The target is a STAS domain-containing protein from Streptomyces. Its binding site is mostly helical, with neighbouring loops, and mixes nonpolar side chains with small polar and positively charged ones.

Target sequence: MVPSGGHSYEHVSDQVTVVTVVGDVDVYTAPYLRELLVELVNHGRVYLVLDMTTVDYLDSTGFGVVVSGLKRVRAHDGRMALVVPDERIRKIFRTTGLIKVFHLFDTVEPAVEFLGREASGVHG

The starting design is a 78-residue minibinder that meets this site with two helices: PNRRRRNRRRRRRFRFFRRLRRRFARRVRRRVRRVMARLRASGSPSEDATILAVLDVAERLFEAYSRLIRALLRALRR

Modelled complex:
């Protein structure tokens, strides 16, 4: 893991990439995360785990980047899983109703396993 | 400067923004529900199309809210 603007990624399999989000995601840092996600998708990485384990704060700009990231991934026939153990952040997904379109996990390993199954084409 | 008076003003601002955040979250939920209901009623066949429509609406709402929050924060700096 090598931070670049605070965020980093690791290709954990041929199909799945884990993006480690470091620090708060707000108006100042969200553009770096947005650009990283765009670049990954442009290089064919469309099964993304967004690891937000250490994120303490996600403002409306940060939420917007996560929403736009999923939209881009889905438009390229991929999937995104979020690792969000922080109940305050999870509550926002629940209260907005967006939990229905996101896959939320407490830890990275089950998120990677989920995406591995999705990339294998187990859905109909 | 009186530290207790500054803390009370900060707590009022936090309560205001927390209430605004809650109201915004409920607005997003309503719009998401309406989009899903409209697509189900129209017989939309694609789960992906439904998810993209929901994400498009949510994206627009978060952008509008972000602009509102920035304007409010600028007004409070005066």
């Amino acid at each position: 893991m090598v931070p670049s603007g605070g965020h980093s990624y690791e290709h954990v399999s041929d199909q799945v990439t884990v993006v480690t989000v470091v620090g708060d995601v707000d108006v100042y840092t969200a553009p770096y995360l947005r650009e990283l996600l765009v670049e990954l998708v442009n290089h064919g990485r469309v099964y993304l785990v967004l690891d937000m384990t250490t994120v303490d704060y996600l403002d409306s700009t940060g939420f917007g980047v996560v929403v736009s990231g999923l939209k881009r991934v889905r438009a390229h026939d991929g999937r995104m899983a979020l690792v969000v153990p922080d109940e305050r952040i999870r509550k926002i997904f629940r209260t907005t109703g967006l939990i229905k379109v996101f896959h939320l996990f407490d830890t990275v390993e089950p998120a990677v396993e989920f995406l591995g199954r999705e990339a294998s084409g187990v859905h109909g | 400067p009186n530290r207790r008076r500054r803390n009370r003003r900060r707590r009022r601002r936090f309560r205001f923004f927390r209430r605004l955040r809650r109201r915004f979250a409920r607005r997003v939920r309503r719009r998401v529900r309406r989009v899903m209901a409209r697509l189900r009623a129209s017989g939309s066949p694609s789960e992906d199309a439904t998810i993209l429509a929901v994400l498009d609406v949510a994206e627009r709402l978060f952008e509008a809210y972000s602009r509102l929050i920035r304007a409010l924060l600028r007004a409070l700096r005066r």

All structures and verdicts on binding here are computed, and none has been tested by experiment. Every swap is in the binder, and each mutant is built on and compared with the working design, the best so far.

## Mutant 1

Q: What happens with V to A at position 28 and L to D at position 55?

A: The pair is predicted to impair binding severely. In the working design, V28 on helix 1 touches target T96, and L55 on helix 2 rests against target L70, K71 and F102. The mutant cannot be placed reliably. A charge in that largely nonpolar patch is probably costly, though the smaller alanine may contribute.

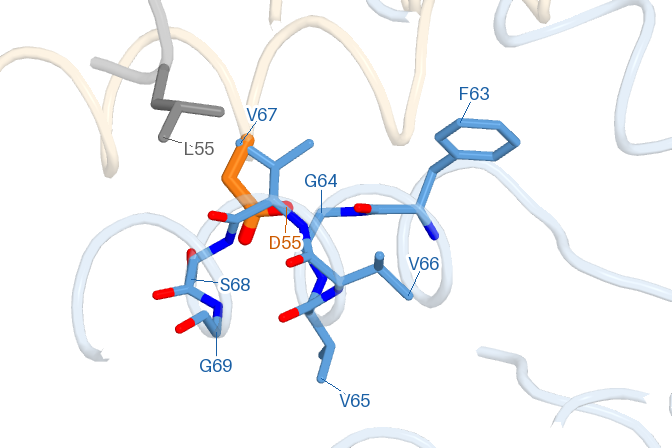
L to D at position 55, overlaid on the earlier pose near target V67 and S68, with the old side chain gray, the new orange and target residues blue. Here and below, any dashes link polar atoms that lie close in one sampled model; the description keeps to bonds found in a majority of the models.

## Mutant 2

Q: How about D to Q at position 56 with E to S at position 59?

A: This mutant underperforms badly in silico. Both original helix 2 acids form salt bridges with target K71, and E59 also hydrogen-bonds to target S68. No dependable complex emerges without them, suggesting that the lysine needs a negative partner.

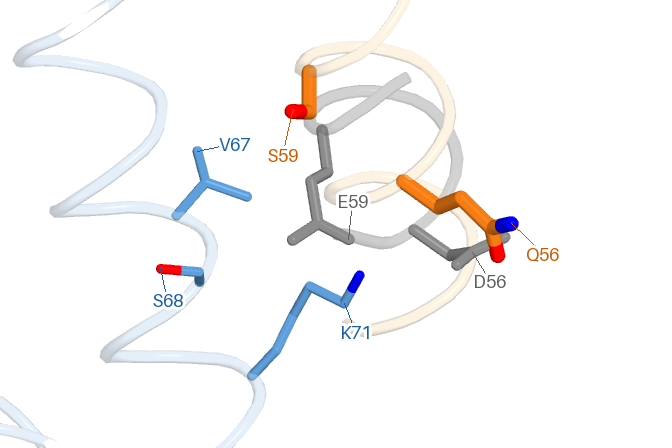
D to Q at position 56 and E to S at position 59, beside target S68 and K71.

## Mutant 3

Q: What follows from R to K at position 21 and L to Y at position 55?

A: Predicted binding is greatly impaired. Binder R21, on helix 1, only grazes target L58 and I92, whereas L55 sits against target L70, K71 and F102. Tyrosine may be too bulky or polar there, but the mutant's placement is too uncertain to tell.

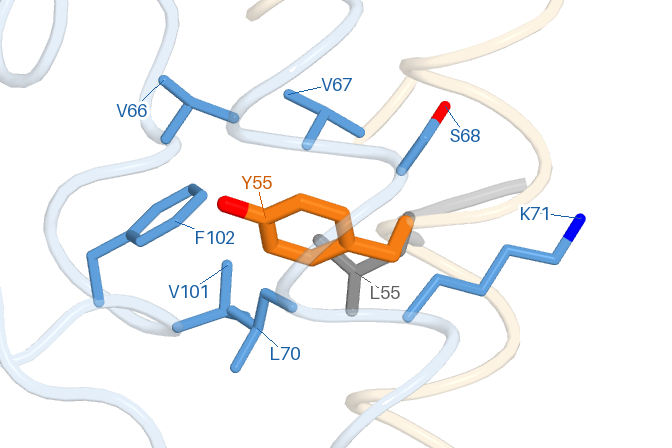
L to Y at position 55, overlaid on the earlier pose near target L70, K71 and F102.

## Mutant 4

Q: And V to N at position 32 with E to W at position 59?

A: In silico, it underperforms by a wide margin. Binder V32 lightly brushes target T96 and L98, while E59 engages target S68 and K71. The mutant has no trustworthy pose. Tryptophan cannot form a salt bridge and asparagine is a poor partner for leucine, so either swap could be responsible.

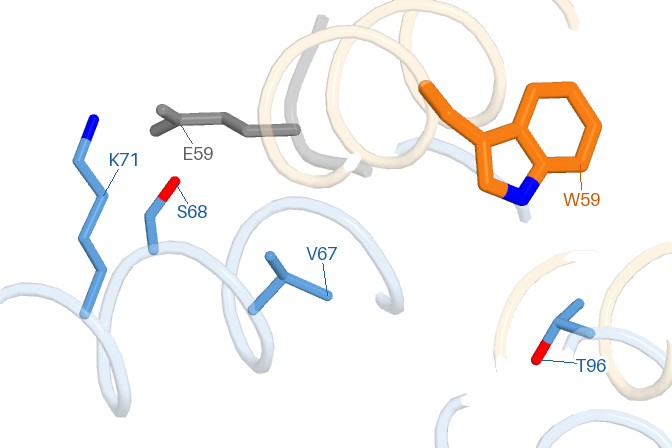
E to W at position 59, overlaid on the earlier pose near target S68 and K71.

## Mutant 5

Q: What do V to F at position 28 and I to L at position 51 do?

A: They are predicted to impair binding sharply. Binder L51 keeps isoleucine's contacts with target R74 and V101, but F28 trades target T96 for G97 and L98. Although new contacts form earlier in helix 1, binder A25 and R29 stop packing against target T95 and T96, and binder L52 leaves target K71. The large ring may be shifting the helix.

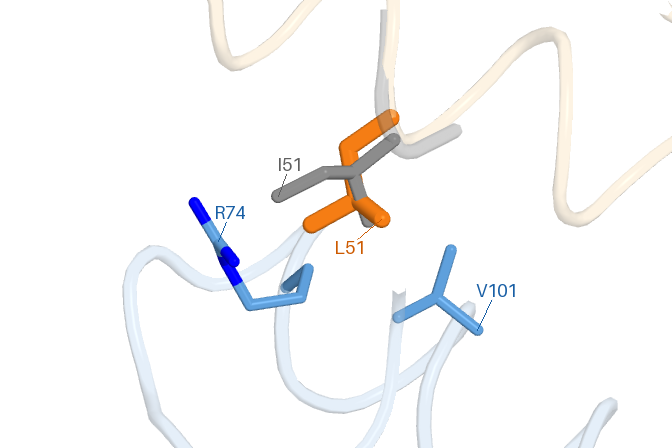
I to L at position 51, beside target R74 and V101.

## Mutant 6

Q: Where do R to Q at position 26 and R to S at position 29 lead?

A: Predicted binding is essentially unchanged, and the working design stays. Position 26 loses a faint touch on target T95. Binder S29 still rests on target T96 but lacks the hydrogen bonds R29 makes to the backbone of target R94 and T96, so those bonds appear dispensable.

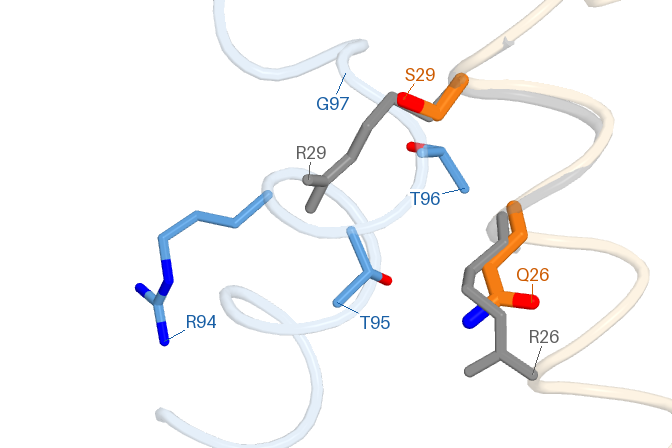
R to Q at position 26 and R to S at position 29, near target R94, T95 and T96.

## Mutant 7

Q: What comes of A to L at position 25 and E to D at position 59?

A: The pair is predicted to improve binding, and both swaps enter the working design. Where binder A25 reaches only target T95, leucine also meets I92 and T96. Binder D59 loses the hydrogen bond to target S68, but lies against S68 and K71 and keeps the salt bridge. Elsewhere, binder V32 settles onto target L98, while L52 leaves target K71 and A75. Fuller nonpolar packing with the charge preserved is a plausible reason, though neither swap is tested alone.

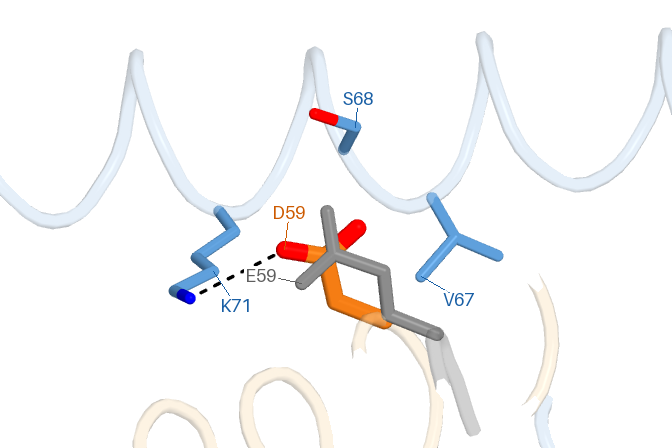
E to D at position 59, beside target V67, S68 and K71.

## Mutant 8

Q: How does V to R at position 32 with A to F at position 58 fare?

A: It underperforms heavily in silico. Binder V32 and A58 approach target L98 from different helices, and once they are replaced no credible bound arrangement is found. The space around that leucine may be too tight for a long charged chain or a ring.

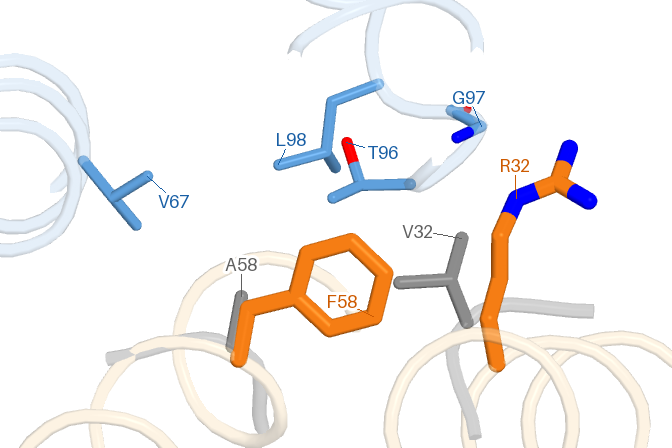
V to R at position 32 and A to F at position 58, near target V67 and L98.

## Mutant 9

Q: What about R to N at position 21 and D to S at position 48?

A: This mutant outperforms the working design in silico and replaces it, carrying both swaps forward. Binder N21 hydrogen-bonds to target S60, which arginine only skims. On helix 2, S48 exchanges aspartate's salt bridges with target R74 and R79 for a hydrogen bond to R74. Binder R70 gains a hydrogen bond to the backbone of target V27, and L25 leaves target T96. Short polar groups may fit these spots better, but the credit cannot be divided.

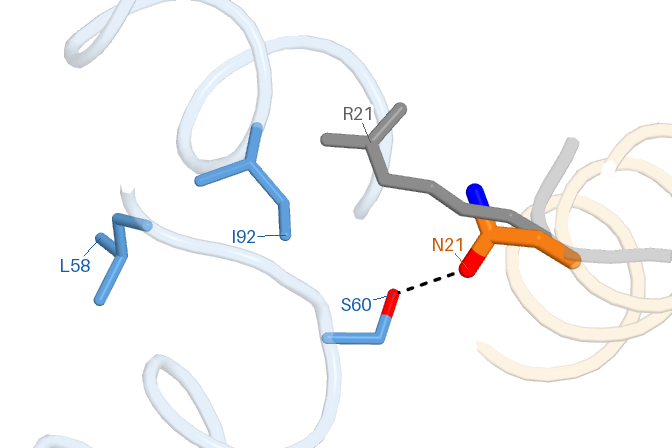
R to N at position 21, near target L58, S60 and I92.

## Mutant 10

Q: What is the effect of F to R at position 14 and F to Y at position 24?

A: The swaps are predicted to impair binding. Neither helix 1 phenylalanine holds a lasting target contact, nor does Y24. Binder R14 forms salt bridges with target D24 and D26 and touches target Y57, while binder R70 loses its bond to target V27. Exposed salt bridges may earn little because water competes for the charges.

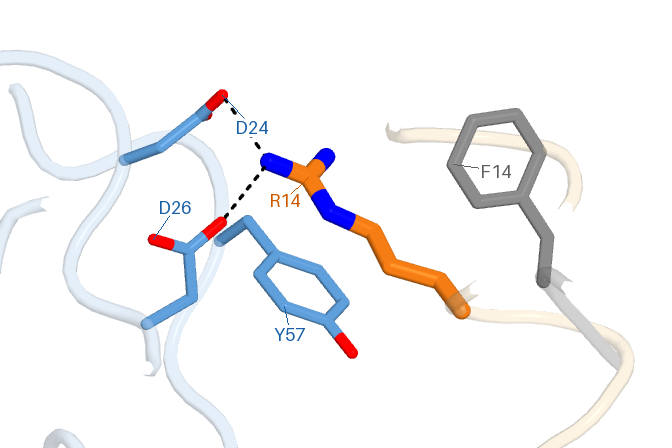
F to R at position 14, with the old binder overlaid on the new pose, near target D24, D26 and Y57.

## Mutant 11

Q: What results from I to V at position 51 and Y to T at position 65?

A: The mutant falls far short, underperforming in silico. Binder V51 still meets target R74 and V101, but T65, further along helix 2, loses tyrosine's contact with target S60. The hydrogen bonds from binder N21 and R70 also go, as does V32's contact with target L98. Losing the ring is the likelier cause, though valine may contribute.

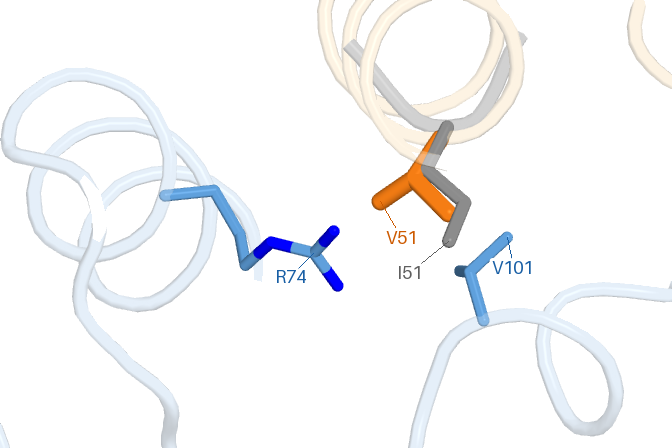
I to V at position 51, beside target R74 and V101.

## Mutant 12

Q: What if F to R at position 14 comes with L to V at position 73?

A: This combination underperforms in silico. The previously unengaged position 14 again bridges to target D24 and D26. On helix 2, V73 touches target Y28 instead of V27, and binder R70 loses its backbone bond there. Binder L52 also leaves target R74. The added salt bridges apparently fail to offset these changes.

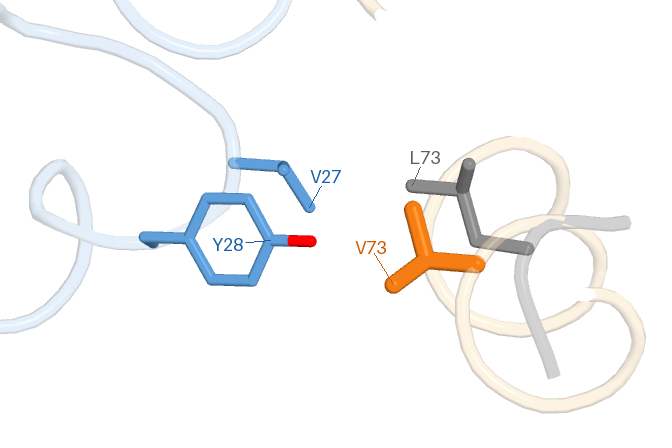
L to V at position 73, beside target V27 and Y28.

## Mutant 13

Q: How do S to R at position 48 and L to F at position 52 play out?

A: They are predicted to impair binding drastically. Binder S48 and L52 both contact target R74, and the mutant has no reliable placement. Repulsion between arginines, crowding by phenylalanine, or both could explain this.

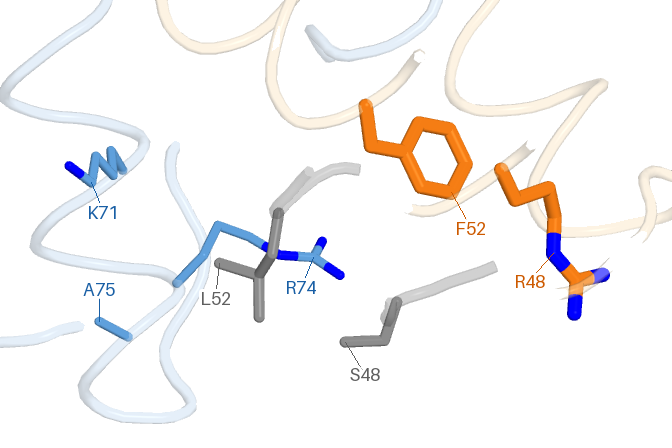
S to R at position 48 and L to F at position 52, overlaid on the earlier pose near target K71, R74 and A75.

## Mutant 14

Q: And M to E at position 36 with I to A at position 69?

A: Modelled binding is impaired. On helix 1, E36 gains a salt bridge to target K100 where methionine has no regular partner. Binder A69, like isoleucine, only brushes target V27 and T61. However, binder R70 lets go of target V27 and L52 of target R74, so the cost may be indirect.

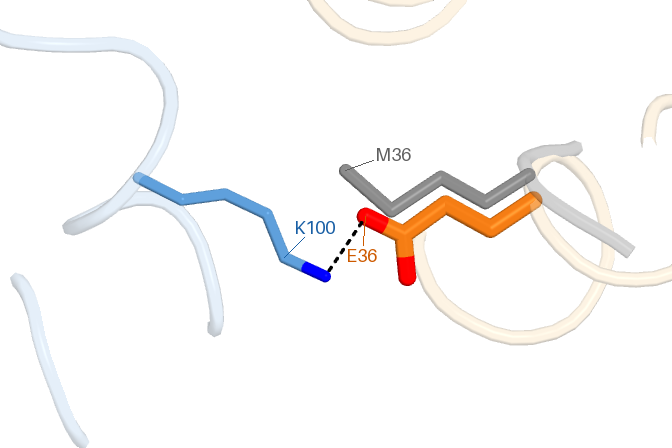
M to E at position 36, beside target K100.

## Mutant 15

Q: What happens with R to L at position 9 and F to L at position 62?

A: In silico, the mutant underperforms. Position 9 has no persistent target contact either way, and L62 on helix 2 meets target S60, F63, G64 and V67 just as phenylalanine does. The contacts do not explain the result, although a broad ring may cover the surface over a glycine more fully.

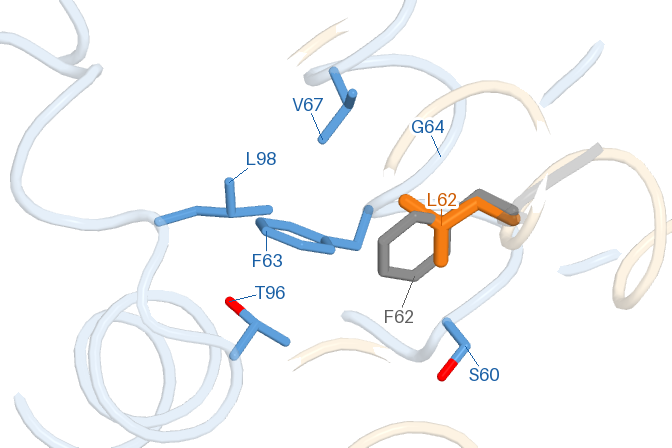
F to L at position 62, near target S60, F63, G64 and V67.

## Mutant 16

Q: What follows from R to V at position 29 and D to G at position 56?

A: The pair is predicted to impair binding. Binder V29 keeps the contact with target T96, but G56 loses the salt bridge to target K71. Binder L25 also leaves target I92 and T95, and V32 leaves target L98. Since position 29 tolerates serine in an earlier design, suspicion falls on glycine, which removes a charge and tends to loosen helices.

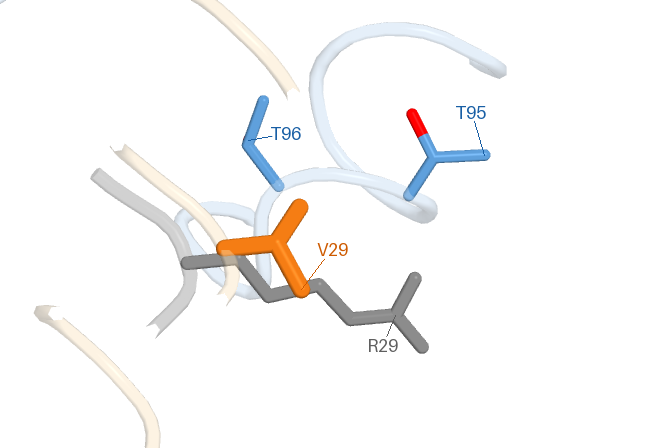
R to V at position 29, beside target T95 and T96.

## The resulting design

The best design overall is mutant 9, which far outperforms the start in silico. It carries R to N at position 21, A to L at position 25, D to S at position 48 and E to D at position 59.

Final sequence: PNRRRRNRRRRRRFRFFRRLNRRFLRRVRRRVRRVMARLRASGSPSESATILAVLDVADRLFEAYSRLIRALLRALRR

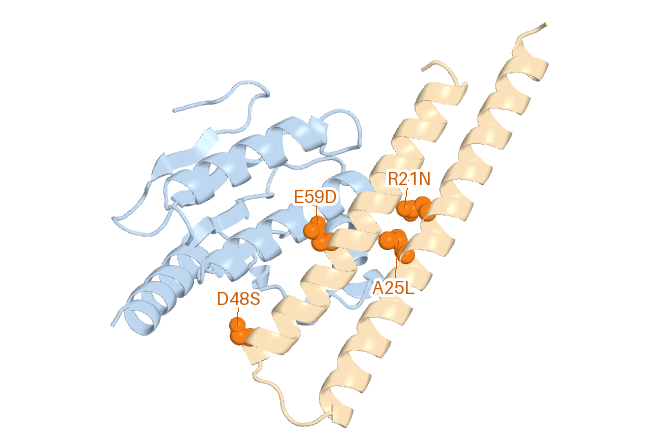
The whole final complex, with the target pale blue, the binder pale orange and side chains that differ from the start as orange spheres.

## What this target wants

Because the swaps come in pairs, preferences at single positions are inferences. The predictions favor a fitted nonpolar core: binder L25 against target I92 and T95, compact V28, V32 and A58 around target T96 and L98, and L55 against target L70 and K71. They also favor aromatic rings at binder positions 62 and 65, near target S60.

Around that core, they favor acids at binder positions 56 and 59 for target K71, and short hydrogen-bonding side chains at 21 and 48 for target S60 and R74. Aliphatic residues at binder positions 51 and 52 flank that arginine, while binder R70 and L73 hold target V27.

The predictions argue against bulky replacements at binder positions 28, 32, 52 and 58, an acid or ring at 55, a positive charge at 48, and removing the acids that face target K71. Extra peripheral salt bridges bring no predicted gain in mutants that also lose established contacts.